Biochemist: The site on this Bacteroidota two-component response regulator mixes exposed hydrophobic side chains with serines and lysines. How does a helical minibinder cover the greasy part while satisfying the polar groups around it?

The target is: MKKKLMAIDDEKSIRFILESTFKSDYDIISWDNGLDALNDLQSGNLPDLIICDIEMPQMDGFEFITQVRASGFFDDIPLIMLSGKEDSKDKVRCFETGADDYLLKPFNPKELKARISRRLKSRDMFLERFGN

The starting binder is: SVEEEVLEKLEKLVKAFAAAGADWEPLTKAVDAILDAIDEAEDDDDPDSDEKLKAALERVVKELLAEIDEVRRARQ

Structural biologist: All structures and outcomes here are model predictions, so experiments might disagree. Initially, binder helices 1 and 2 cover target F16 and I17, with salt bridges to target K12 and K23. The binder loop joining those helices meets the target loop P106 to N108.

Biochemist: What does E11P+K15E+D39N do to the binder?

Structural biologist: It is predicted to weaken binding greatly, and no reliable complex emerges. Binder E11 and D39 lose the charges that pair with target K23 and K12, and proline may also disrupt helix 1.

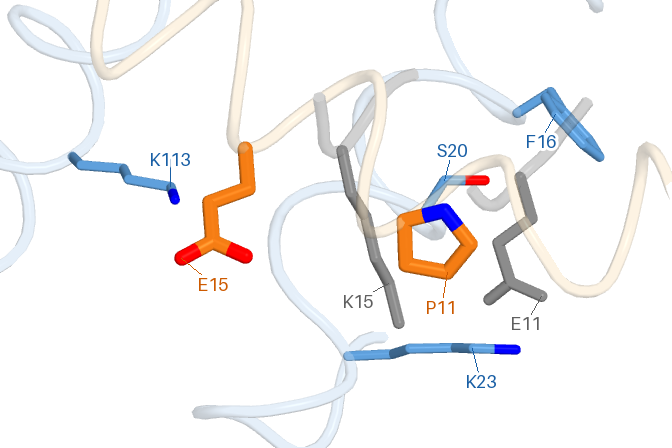
E11P and K15E overlaid on the earlier pose near target F16, S20 and K23, with old side chains gray, new ones orange and target residues blue. Dashes in these pictures mark polar contacts in a single prediction; the description keeps to bonds found in a majority of the models.

Biochemist: And L10A+E11D?

Structural biologist: That is expected to hurt. Binder D11 keeps the salt bridge to target K23 and hydrogen-bonds to target S20. Binder A10 still touches target F16, but probably covers less of the ring than leucine.

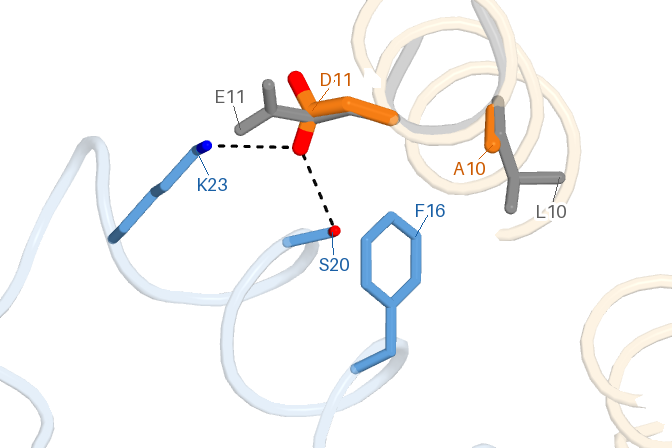
L10A and E11D beside target F16, S20 and K23.

Biochemist: What about W24S+T28I+K62A?

Structural biologist: This step is predicted to boost binding greatly and becomes the current lead. Binder W24 lies across target I17, L18, P106, F107 and P109; serine keeps the P109 contact and hydrogen-bonds to the F107 backbone through both its hydroxyl and its main chain. At binder 28, threonine touches only target I14, while isoleucine also reaches I17 and P106. Binder 62 makes no lasting contact, and binder A19 loses a backbone hydrogen bond to target K110. Plausibly serine lets the backbones approach while isoleucine supplies hydrophobic cover, but neither is isolated.

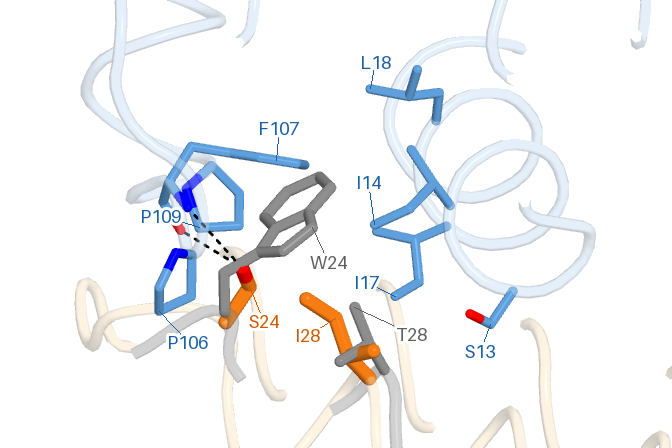
W24S and T28I among target I14, I17, P106, F107 and P109.

Biochemist: From that lead, G21A+D23A+S24N?

Structural biologist: Expect it to hurt badly; the model finds no convincing placement. Binder G21 and S24 supply backbone hydrogen bonds to target N108 and F107, and larger residues may distort that close fit.

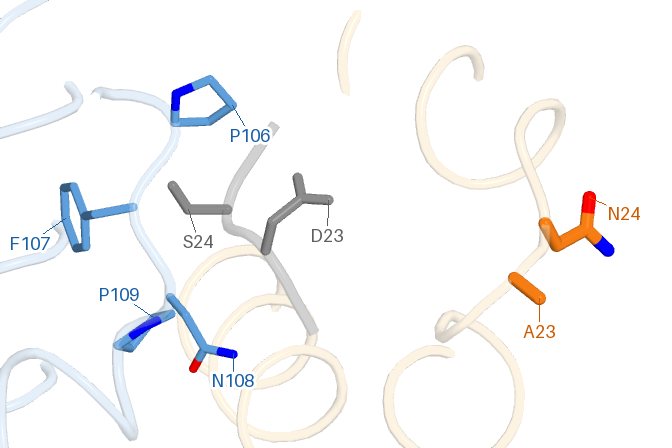
S24N and D23A superimposed on the earlier pose, by target P106 through P109.

Biochemist: How does L7P+L35E fare?

Structural biologist: It is predicted to be strongly deleterious. Both binder leucines touch target F16 in the lead, whereas proline only grazes it and glutamate leaves it. The salt bridges from binder D36 and D39 to target K12 vanish too, so the added acid apparently compensates for little.

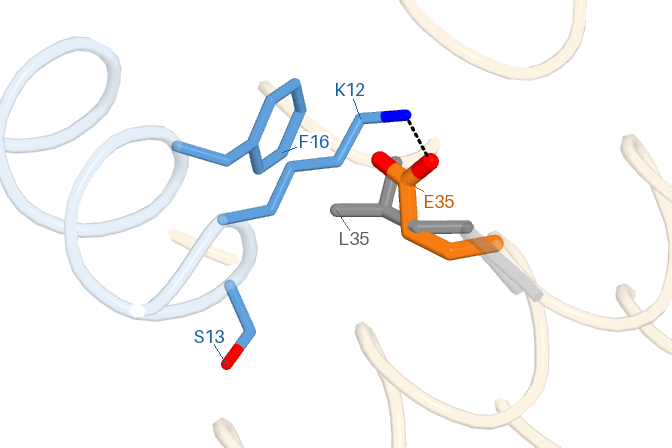
L35E near target K12, S13 and F16.

Biochemist: And E11M+I28F?

Structural biologist: The pair is expected to reduce affinity. Methionine cannot make the salt bridge to target K23. Phenylalanine keeps isoleucine's contacts and adds target F107, but the backbone hydrogen bonds from binder G21 and S24 disappear. Perhaps the ring props the two proteins apart.

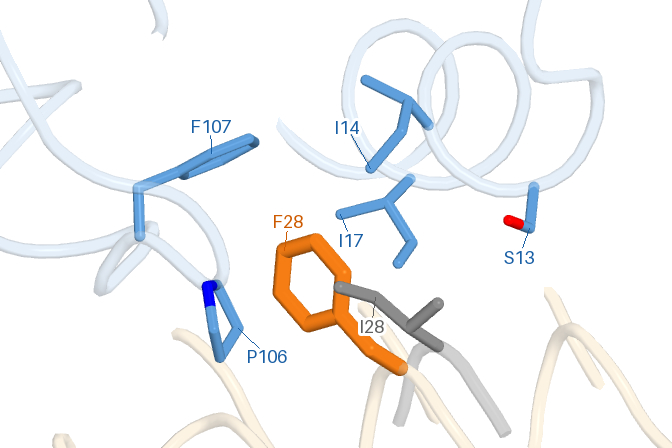
I28F with target I14, I17, P106 and F107.

Biochemist: What happens with E11D+S24A?

Structural biologist: That is predicted to be neutral, so the lead stays. Binder D11 still pairs with target K23. Binder A24 lacks the hydroxyl but preserves the main-chain hydrogen bond to target F107 and rests against F107 and P109. Smallness may matter more here than the hydroxyl. It also makes L10A the likelier culprit in the earlier E11D step.

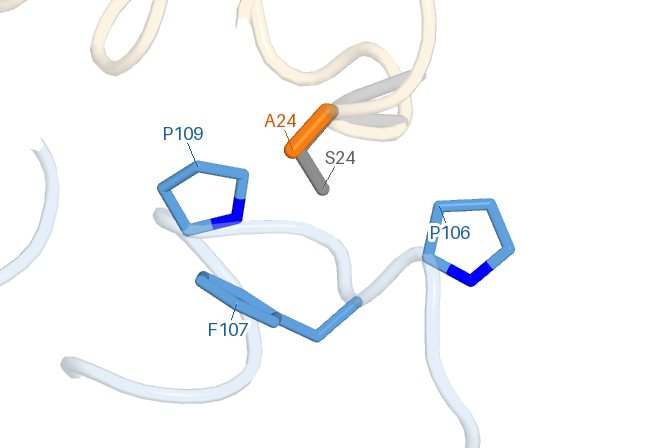
S24A beside target P106, F107 and P109.

Biochemist: And D23F+S24Y?

Structural biologist: Binding is predicted to diminish sharply. Binder F23 settles against target N108, and Y24 reaches target I17 and hydrogen-bonds to target T21. Both hydrogen bonds to the target F107 backbone go, however, and the new contacts seem a poor substitute.

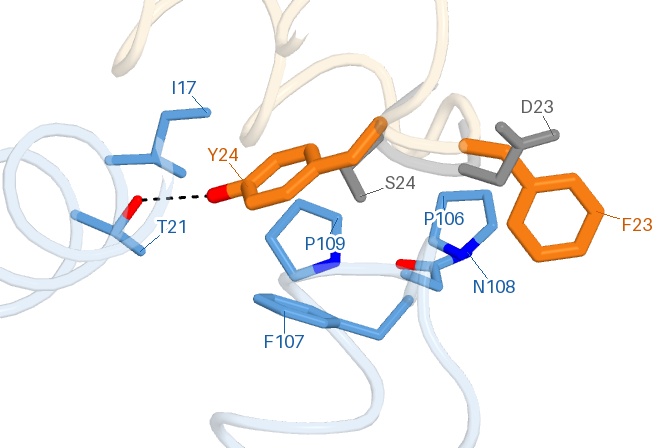
S24Y and D23F near target I17, T21, F107 and N108.

Biochemist: What of A22L+I28T+D32E?

Structural biologist: It is expected to hurt considerably, with no dependable structure. Threonine presumably surrenders isoleucine's reach to target I17 and P106, and lengthening binder D32 may spoil its hydrogen bond to target S13.

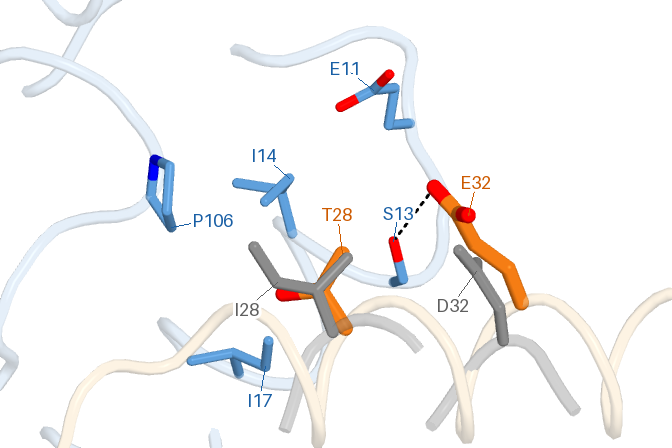
I28T and D32E with target S13, I14, I17 and P106.

Biochemist: How about V14M+K15S+A22E?

Structural biologist: A large drop in affinity is expected, and the placement is uncertain. Binder V14 nestles among target F16, I17 and S20, where methionine may be too long, though either other swap could contribute.

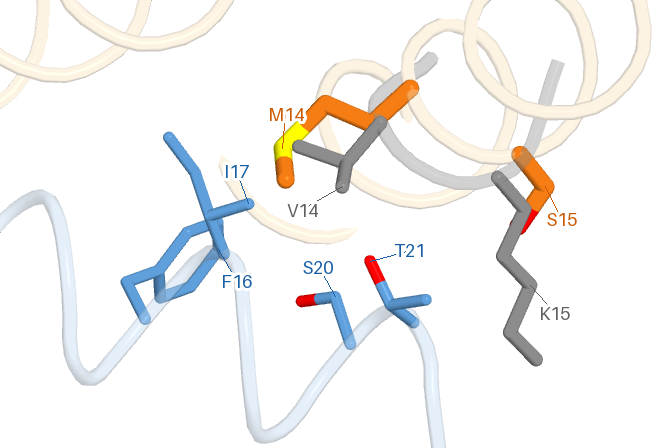
V14M and K15S facing target F16, I17, S20 and T21.

Biochemist: And L7M+L10N?

Structural biologist: This is predicted to weaken binding severely, leaving no trustworthy complex. Both binder leucines lie on target F16. Methionine remains hydrophobic, so the polar asparagine is the more natural suspect.

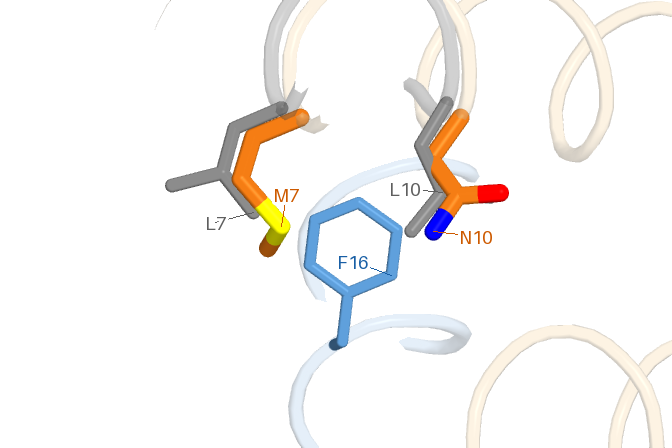
L7M and L10N by target F16.

Biochemist: What about L10E+A19L?

Structural biologist: It is predicted to be highly deleterious, also without a settled arrangement. Binder A19 only brushes target K110, while glutamate at binder 10 would put a charge against target F16. Alanine, asparagine and glutamate there all accompany predicted losses, suggesting a need for hydrophobic bulk.

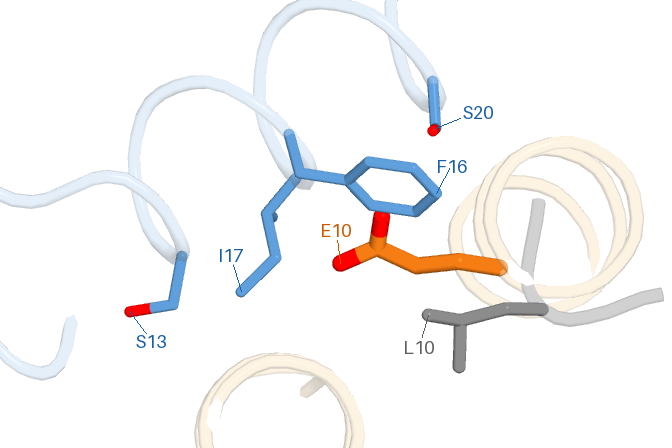
L10E overlaid on the earlier pose, near target S13, F16 and I17.

Biochemist: And A22E+D32E?

Structural biologist: That is predicted to diminish binding. Binder 22 only skims the target loop either way, but E32 loses aspartate's hydrogen bond to target S13. The extra methylene probably misplaces the carboxylate.

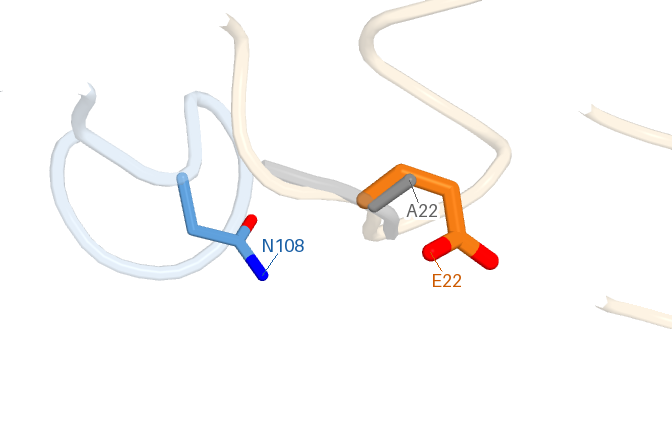
A22E beside target N108.

Biochemist: What does K15Y+G21H+S24N give?

Structural biologist: It is expected to reduce affinity greatly, and the model cannot place the binder with confidence. Binder G21 and S24 are again replaced together, endangering their hydrogen bonds to the target loop. Tyrosine's own effect near target S20 is unresolved.

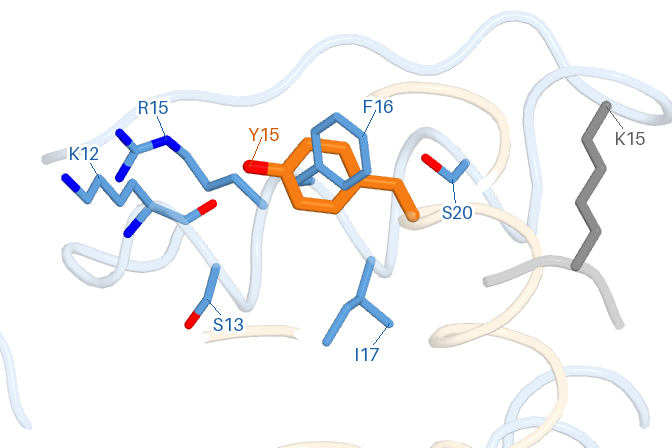
K15Y superimposed on the earlier pose, with target F16, I17 and S20.

Biochemist: And E11L+A18E+D32N?

Structural biologist: Binding is predicted to weaken greatly, with no credible geometry. Leucine cannot pair with target K23, glutamate puts a charge where binder A18 meets target P109, and asparagine alters the binder's partner for target S13. Any could matter.

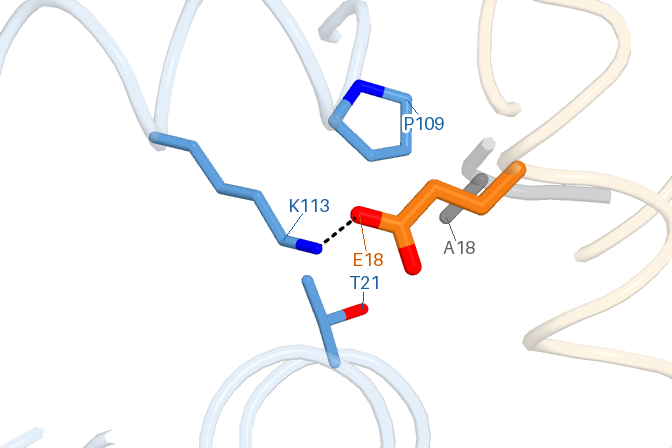
A18E near target T21, P109 and K113.

Biochemist: How does E11S+A19E do?

Structural biologist: It is predicted to be neutral. Binder S11 trades the salt bridge for hydrogen bonds to target S20 and K23, and touches target F16. Binder E19 remains peripheral, while binder K15 shifts from target S20 to a hydrogen bond with the target's S24. Polar contact at binder 11 may suffice without a charge.

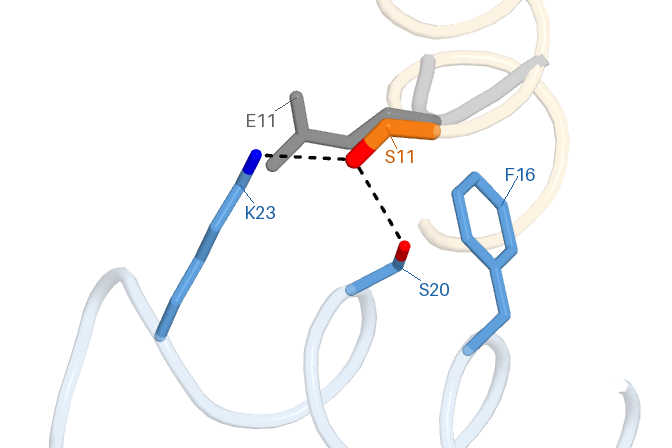
E11S with target F16, S20 and K23.

Biochemist: And S24E+D36E?

Structural biologist: These are expected to hurt substantially, and no reliable pose results. Binder E36 retains a charge suited to target K12, so I suspect E24, which would crowd a carboxylate against the target backbone at F107.

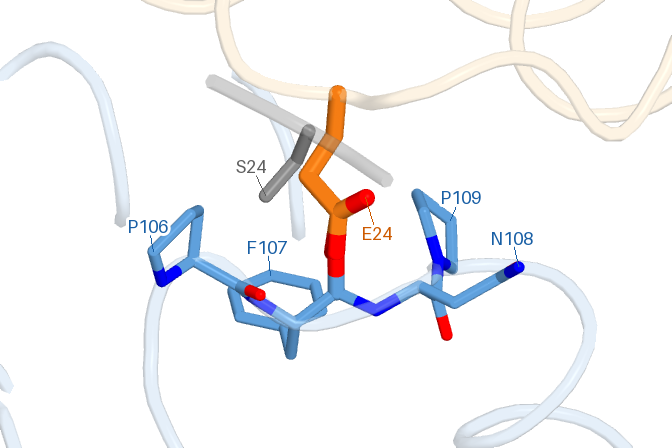
S24E by target P106 through P109.

Biochemist: What about K15Q+E25G?

Structural biologist: This step is predicted to strengthen binding, and it becomes the current lead. Binder K15 merely leans on target S20, whereas glutamine hydrogen-bonds to its backbone. Binder G25 largely gives up glutamate's contact with target P106. The new bond is a plausible cause, though glycine may share the credit.

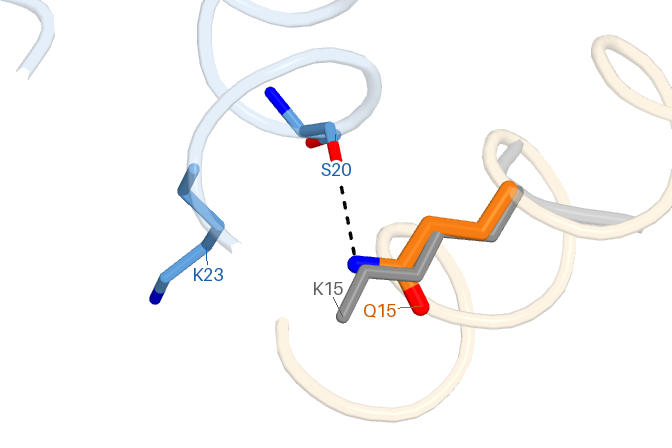
K15Q beside target S20 and K23.

Biochemist: From there, D23I+V31I?

Structural biologist: It is predicted to be strongly deleterious. Binder I31 touches target S13, F16 and I17, just as valine does. Binder 23 goes from skimming the target loop to lying against target I17 and P109. Binder A19 regains its bond to target K110, but binder G21 and S24 lose theirs to target N108 and F107. The isoleucine at 23 may pull the binder loop out of position.

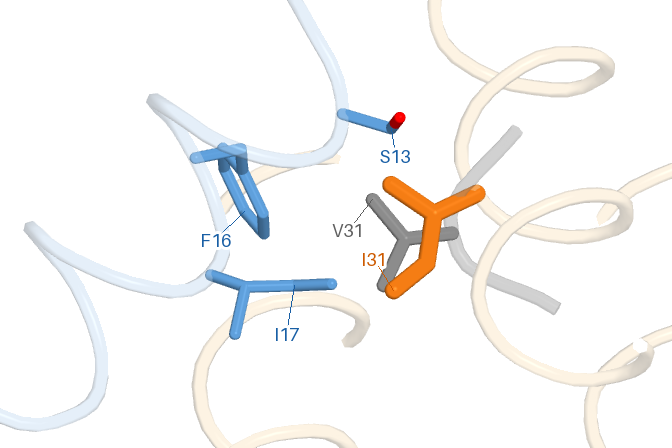
V31I against target S13, F16 and I17.

Biochemist: Which design comes out best?

Structural biologist: The one carrying W24S+T28I+K62A and K15Q+E25G. It is predicted to bind far better than the start, and its interface is modelled with confidence.

Its sequence is: SVEEEVLEKLEKLVQAFAAAGADSGPLIKAVDAILDAIDEAEDDDDPDSDEKLKAALERVVAELLAEIDEVRRARQ

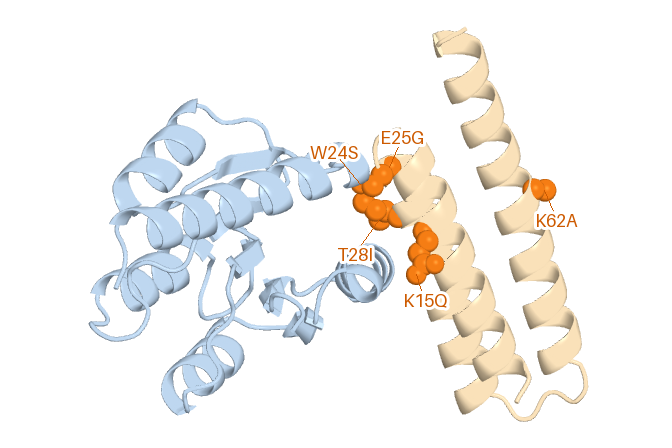
The final complex, with the target pale blue, the binder pale orange and side chains differing from the start as orange spheres.

Biochemist: So what does this target want?

Structural biologist: The predictions favor hydrophobic cover for target F16 and I17 from binder L7, L10, V14, L27 and V31, with I28 extending it to target I14 and P106, and A18 against target P109. At the target loop, they favor binder G21 and a small residue at 24, serine or alanine, allowing backbone hydrogen bonds to target N108 and F107.

Around the rim, they favor a polar residue at binder 11 for target K23, binder Q15 for the target S20 backbone, binder D32 for target S13, and binder L35, D36 and D39 around target K12. They argue against prolines in helix 1, small or polar replacements for the leucines near target F16, and bulky residues at binder 21, 23 and 24. Since swaps always come in groups, these individual preferences remain inferences.